# Substitutions in a minibinder for a bacterial single-stranded DNA-binding protein

A lone tryptophan marks the binding site on the target, the single-stranded DNA-binding protein of Fructobacillus fructosus. All structures and outcomes described here are computed, and none has been checked by experiment.

Target sequence: MINRVVLTGRLTKDVEVRYTQSGVAVGSFNLAVQRPFKDANGERESDFINAVIWRKAAENFANFTGKGALVAIEGRLQTRN

Starting 64-residue minibinder: QNRFRNGRYAYARFTEEDLRLSEEGEGRRIVLKSVLASKDPSVTPEELLAFLEEARAEAEAAEQ

Here is the predicted structure of the unmutated complex.
């Protein structure tokens, strides 16, 4: 089965880093992905997509980026309640 | 020429073991396999995506 997502977008805020009980770093961030079309007002709306990164990369990414940073991602879509 | 060595890009790639950590969290989200960020204000989204694909291919070749 195929589950692949490829996006480019800008961070809506700084990456949030937290740690699990076992000490694994978890980085959470939200991307604004501009839609390819304009609405009735001539404006391009965005879709807002949550993403996660793990371990040392989470800390490094958070330190390198900030609100408004342009990023490209590849991953899989995951749903949870 | 390695464009990533000038400090303007950050690339990360995740293993199957890292992906297993994705069992934590709530709601809909993208669990990353790779990511590239840029500090270059002139780079376009299309260029950045192409660079991500190049970085992934280079990393995969180095692991062979």
């Amino acid at each position: 089965m195929i589950n692949r997502v490829v996006l480019t977008g800008r961070l809506t805020k700084d990456v949030e880093v937290r740690y699990t009980q076992s000490g694994v770093a978890v980085g959470s961030f939200n991307l604004a992905v501009q839609r390819p079309f304009k609405d009735a007002n001539g404006e391009r709306e965005s879709d807002f997509i949550n993403a996660v990164i793990w371990r040392k990369a989470a800390e490094n990414f958070a330190n390198f980026t900030g609100k408004g940073a342009l990023v490209a991602i590849e991953g899989r879509l995951q749903t949870r309640n | 020429q390695n464009r990533f060595r000038n400090g303007r890009y950050a690339y990360a790639r995740f293993t199957e073991e890292d992906l297993r950590l994705s069992e934590e969290g709530e709601g809909r989200r993208i669990v990353l396999k790779s990511v590239l960020a840029s500090k270059d204000p002139s780079v376009t989204p299309e260029e950045l995506l192409a660079f991500l694909e190049e970085a992934r291919a280079e990393a995969e070749a180095a692991e062979q």

The binder's first helix lies against that tryptophan, target Trp54. Its second strand pairs with the target backbone from Leu70 to Gln78, and its second helix covers neighbouring strands. Below, residues belong to the binder unless assigned to the target. Each mutant is made from and compared with the working design, the best so far, which changes only where stated.

## Mutant 1

The predicted effect of p.Ser22His/p.Arg56His is neutral. In the first helix, His22 still touches target Trp54 but lacks serine's hydrogen bonds to target Gln78. In the second, His56 loses arginine's salt bridge to target Glu74. These polar contacts appear dispensable here.

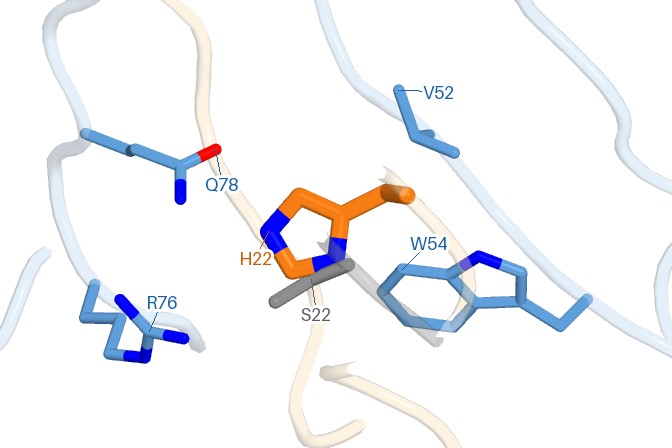
Substitution p.Ser22His near target Trp54 and Gln78, with the old side chain gray, the new one orange and target residues blue. Each close-up shows one of several predicted models, with close polar atoms joined by dashes; some don't hold up in repeat predictions, and the text doesn't count them.

## Mutant 2

The pair p.Asp18Asn/p.Leu21Lys is predicted to impair binding. Both sit in the first helix. Uncharged Asn18 trades a salt bridge with target Arg55 for contact with target Trp54, while Lys21 loses leucine's hydrophobic packing against that ring. Either loss could be responsible.

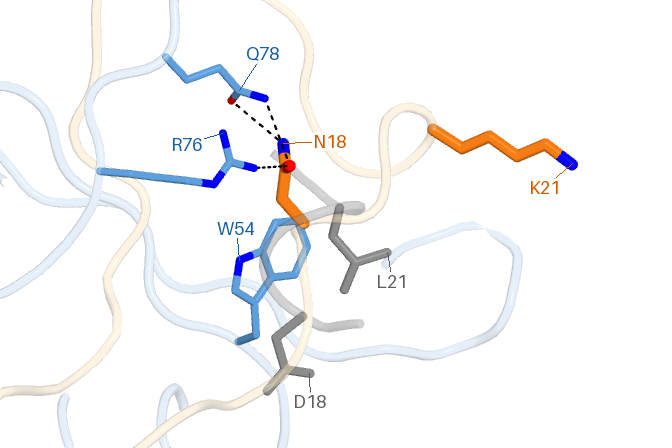
Substitutions p.Asp18Asn/p.Leu21Lys near target Trp54, Arg76 and Gln78, with the old binder overlaid on the new pose.

## Mutant 3

By the score, p.Leu32Ile is on a par with the working design. On the second strand, isoleucine preserves leucine's contacts with target Phe29, Ala51, Val52, Ile53 and Ile73. This hydrophobic pocket apparently accepts either branching pattern.

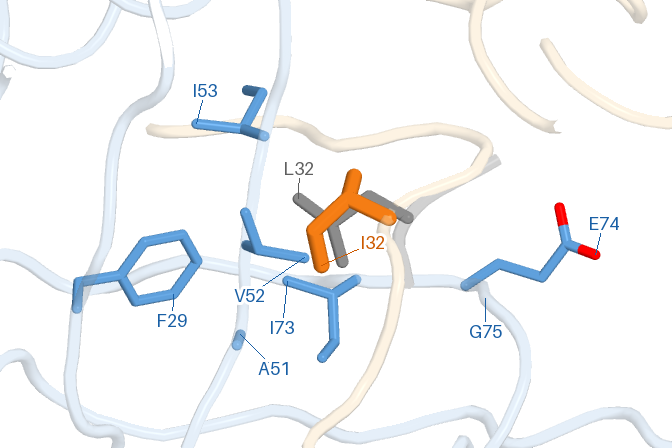
Substitution p.Leu32Ile among target Phe29, Ile53 and Ile73.

## Mutant 4

The combination p.Leu21Lys/p.Val31Tyr underperforms in silico. Leu21 normally meets target Trp54, and Val31, on the second strand, meets target Val52 and Gln78. Added charge or bulk may disturb this packing, but the mutant cannot be placed reliably.

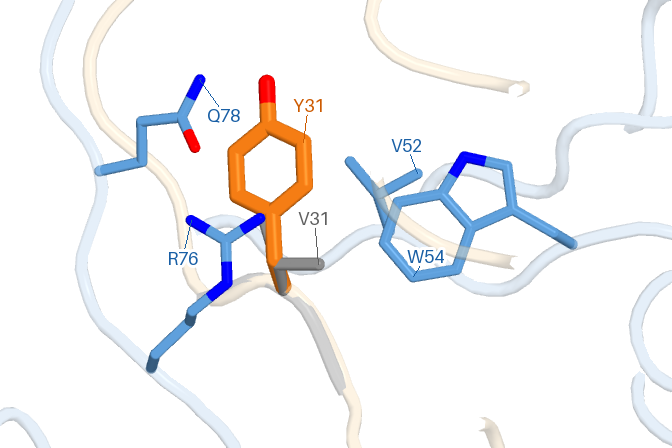
Substitution p.Val31Tyr near target Val52, Trp54 and Gln78.

## Mutant 5

For p.Asp18Tyr/p.Leu21Lys, the predicted effect is negative. It removes both the acidic partner of target Arg55 and a hydrophobic partner of target Trp54. The modelled arrangement is too uncertain to show what the replacements touch.

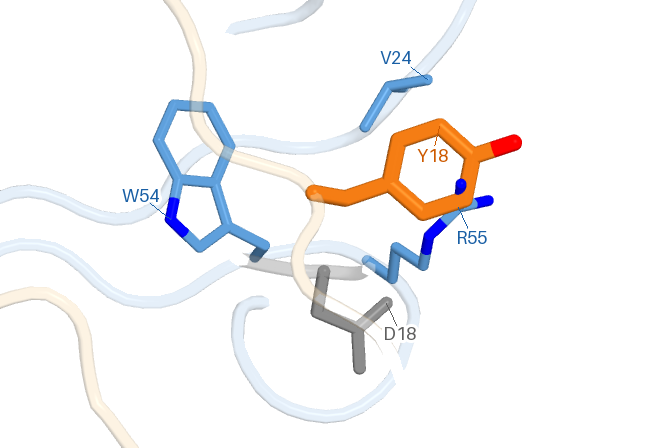
Substitution p.Asp18Tyr near target Trp54 and Arg55, with the mutant overlaid on the earlier pose.

## Mutant 6

The substitution p.Leu32Glu is predicted to impair binding severely, and no dependable complex emerges. Burying a carboxylate among target Phe29, Ile53 and Ile73 would be costly, which probably explains why isoleucine is tolerated here and glutamate is not.

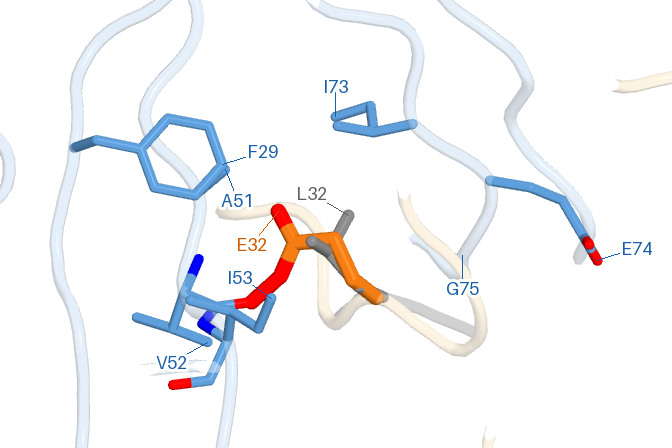
Substitution p.Leu32Glu among target Phe29, Ile53 and Ile73.

## Mutant 7

The pair p.Leu21Gln/p.Pro45Leu is inferior by the score, and its placement is unresolved. Polar glutamine replaces the leucine against target Trp54, while leucine replaces the second-helix proline against target Thr8. Every mutant lacking Leu21 has fared worse, although none changes it alone.

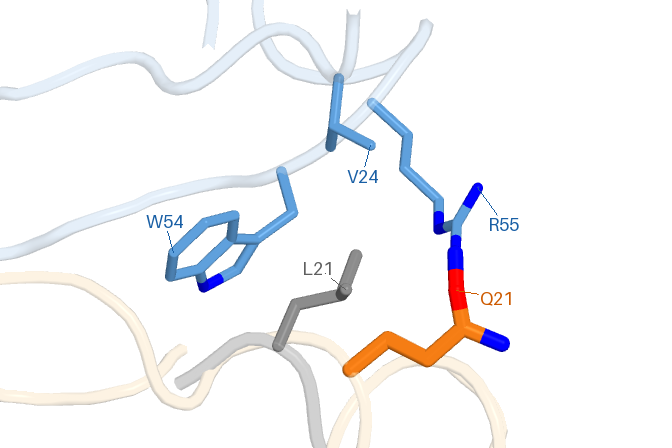
Substitution p.Leu21Gln near target Val24, Trp54 and Arg55.

## Mutant 8

The combination p.Arg29Ile/p.Lys39Arg is predicted to improve binding and becomes the working design. On the second strand, Ile29 keeps the backbone pairing with target Gln78 and replaces a like-charge encounter with target Arg80 by packing. In a loop, Arg39 retains contact with target Phe64 and adds a hydrogen bond to its backbone. Either change may contribute.

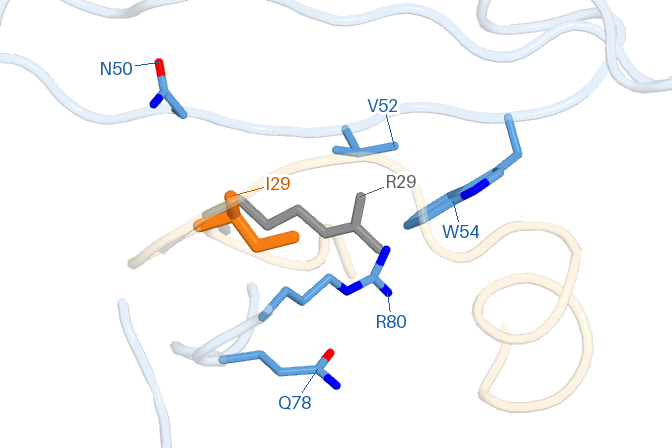
Substitution p.Arg29Ile near target Asn50, Gln78 and Arg80.

## Mutant 9

Predicted binding is essentially unchanged by p.Lys33Arg. This second-strand position keeps its backbone pairing, gaining a salt bridge with target Glu74 and hydrogen bonds to target Asn3 and Gly75. Proximity to positive target Arg76, and loss of Ser34's side-chain bond to target Glu74, may offset the gains.

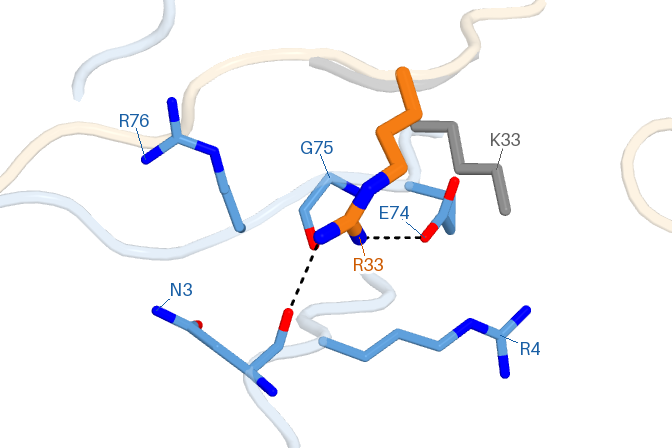
Substitution p.Lys33Arg near target Asn3, Glu74 and Arg76.

## Mutant 10

In silico, p.Phe14Met/p.Arg28Pro outperforms the working design and replaces it. Both positions lie in loops. Phe14 touches target Ile53, Trp54 and Ala57, whereas Met14 keeps only the first in this model. Pro28, like arginine, merely grazes the region around target Thr79. Proline may stiffen the approach to the second strand, but the contacts do not clearly explain the gain.

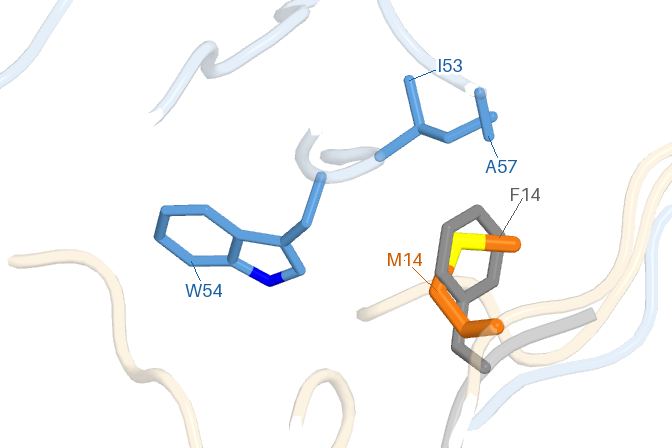
Substitution p.Phe14Met near target Ile53, Trp54 and Ala57.

## Mutant 11

With p.Asn2Gln/p.Pro28Gln, the predicted effect is negligible. Loop position 2 makes no stable target contact in either form, while Gln28 settles against target Thr79. Proline's rigidity therefore seems inessential.

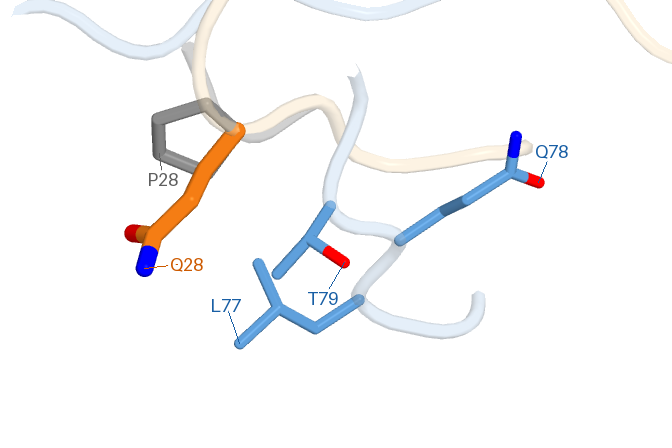
Substitution p.Pro28Gln near target Leu77, Gln78 and Thr79.

## Mutant 12

The substitution p.Ile29Lys is superior by the score and is carried forward. Lysine retains its contacts with target Gln78 but gives up packing against target Asn50, Val52 and Arg80. Elsewhere, Ser22 gains a hydrogen bond to target Trp54, and Glu23 a salt bridge to target Arg76. The benefit may thus be indirect, through a better-seated first helix.

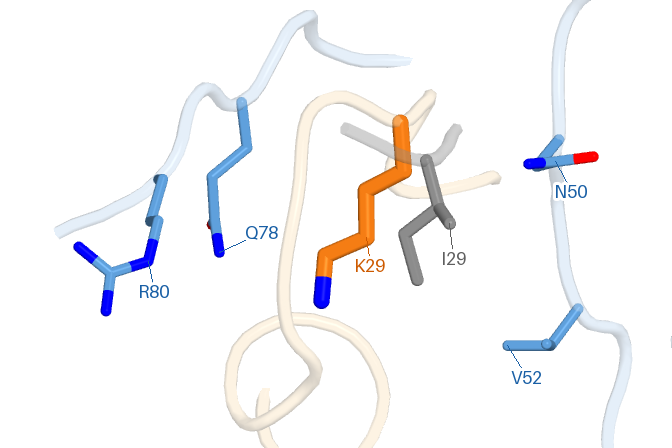
Substitution p.Ile29Lys near target Asn50, Gln78 and Arg80.

## Mutant 13

The predicted effect of p.Asn2Ser/p.Leu52Phe is negative. Ser2 only brushes target Asn60. In the second helix, Phe52 keeps leucine's contacts with target Ala72 and Ile73 and also reaches target Glu74. Its bulk might shift the binder, since some first-helix contacts with target Trp54 and Arg55 disappear, but neither substitution is tested alone.

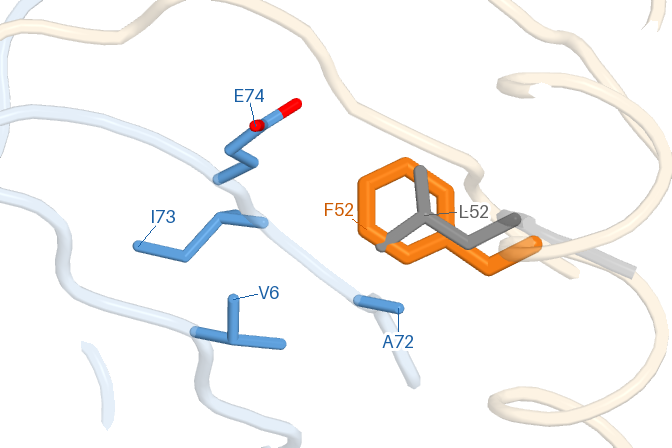
Substitution p.Leu52Phe near target Ala72, Ile73 and Glu74.

## Mutant 14

The pair p.Glu24Pro/p.Lys29Ile roughly matches the working design in silico. Ile29 recovers its earlier packing, and first-helix position 24, previously unengaged, makes a backbone hydrogen bond to target Arg80. The Ser22 bond and Glu23 salt bridge gained with lysine vanish, so the changes may cancel.

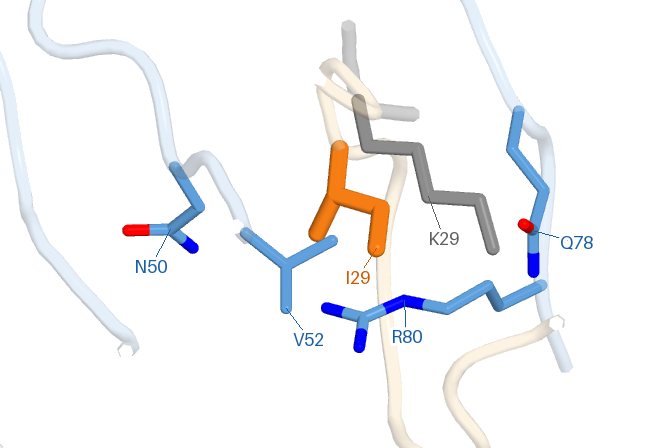
Substitution p.Lys29Ile near target Asn50, Val52 and Arg80.

## Mutant 15

Together, p.Ala12Val/p.Glu24Pro are predicted to impair binding. On the first strand, valine turns a marginal contact with target Ala57 into packing, while Pro24 skims target Asn81. Glu17 loses its salt bridge to target Arg55, and Asp18 and Ser22 lose contacts with target Trp54, which may outweigh the added packing.

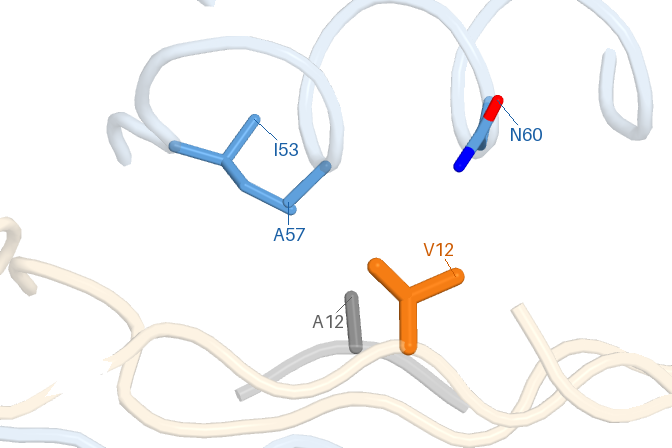
Substitution p.Ala12Val near target Ile53, Ala57 and Asn60.

## Mutant 16

By the score, p.Arg8Lys/p.Ser22Asp is inferior. Loop position 8 scarcely reaches target Phe64 with either side chain. Asp22 hydrogen-bonds to target Gln78 instead of target Trp54, and Glu23 loses its bridge to target Arg76. This rearrangement is a plausible cause, though the substitutions are not separated.

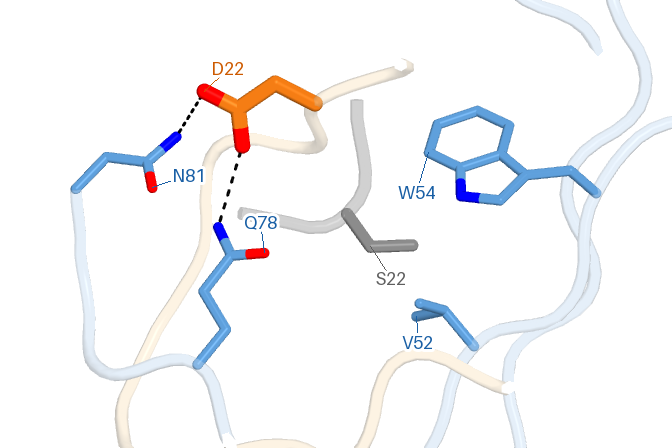
Substitution p.Ser22Asp near target Trp54 and Gln78.

## Mutant 17

The substitution p.Ile30Asn underperforms by a wide margin in silico, leaving no trustworthy placement. Ile30 projects from the second strand into a hydrophobic patch formed by target Val5, Ile49, Ile73, Gly75 and Leu77. A polar amide probably suits this patch poorly, and asparagine is also less inclined to form strands.

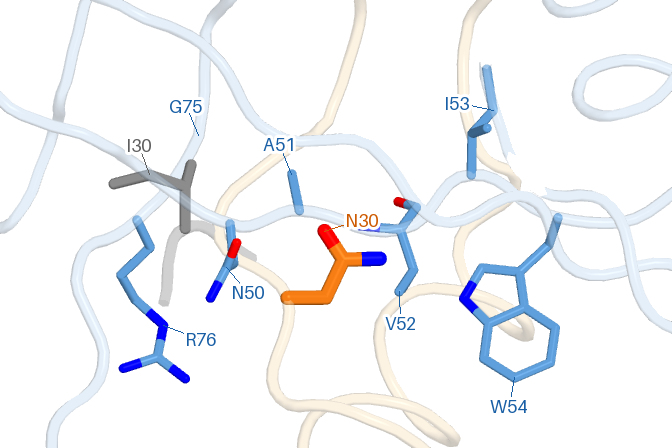
Substitution p.Ile30Asn near target Asn50, Ala51 and Gly75, with the mutant overlaid on the earlier pose.

## Mutant 18

For p.Ala10Gln, the predicted effect is neutral. On the first strand, glutamine keeps alanine's contact with target Phe64 and adds hydrogen bonds to the backbone of target Asn60 and Phe61. These may only repay the cost of displacing water.

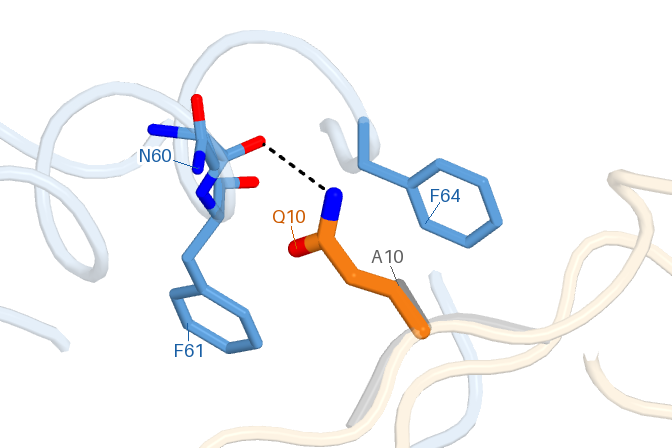
Substitution p.Ala10Gln near target Asn60, Phe61 and Phe64.

## Final design

The best design is mutant 12, carrying p.Phe14Met/p.Arg28Pro/p.Arg29Lys/p.Lys39Arg relative to the start. It is far superior to the start by the score, and its interface is modelled with confidence.

Final sequence: QNRFRNGRYAYARMTEEDLRLSEEGEGPKIVLKSVLASRDPSVTPEELLAFLEEARAEAEAAEQ

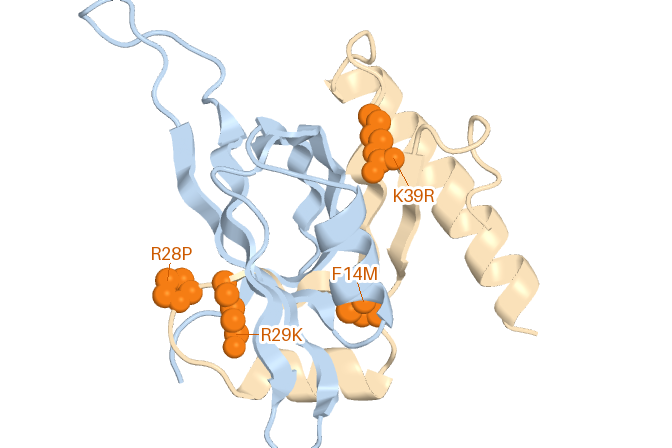
The final complex, with the target pale blue, the binder pale orange and side chains that differ from the start as orange spheres.

## What this target wants

The predictions favor a strand that pairs with target Leu70 through Gln78 and presents branched hydrophobic side chains: isoleucine at binder position 30, and leucine or isoleucine at 32. Asparagine at 30 and glutamate at 32 cause the largest setbacks. Val35, Ala37, Leu48 and Leu49 extend the nonpolar interface, although none is varied.

Around target Trp54 and Arg55, the models favor hydrophobic Leu21, small hydrogen-bonding Ser22 and acidic residues at 17 and 18, on evidence from contacts and paired substitutions. Lysine beats isoleucine at 29 when changed alone, whereas Met14, Pro28 and Arg39 earn their places only in pairs.

The predictions argue against polar groups in the hydrophobic pockets and, more tentatively, against replacing Leu21 or enlarging positions 12, 31 and 52. Extra hydrogen bonds, as at positions 10 and 33, do not by themselves improve predicted binding.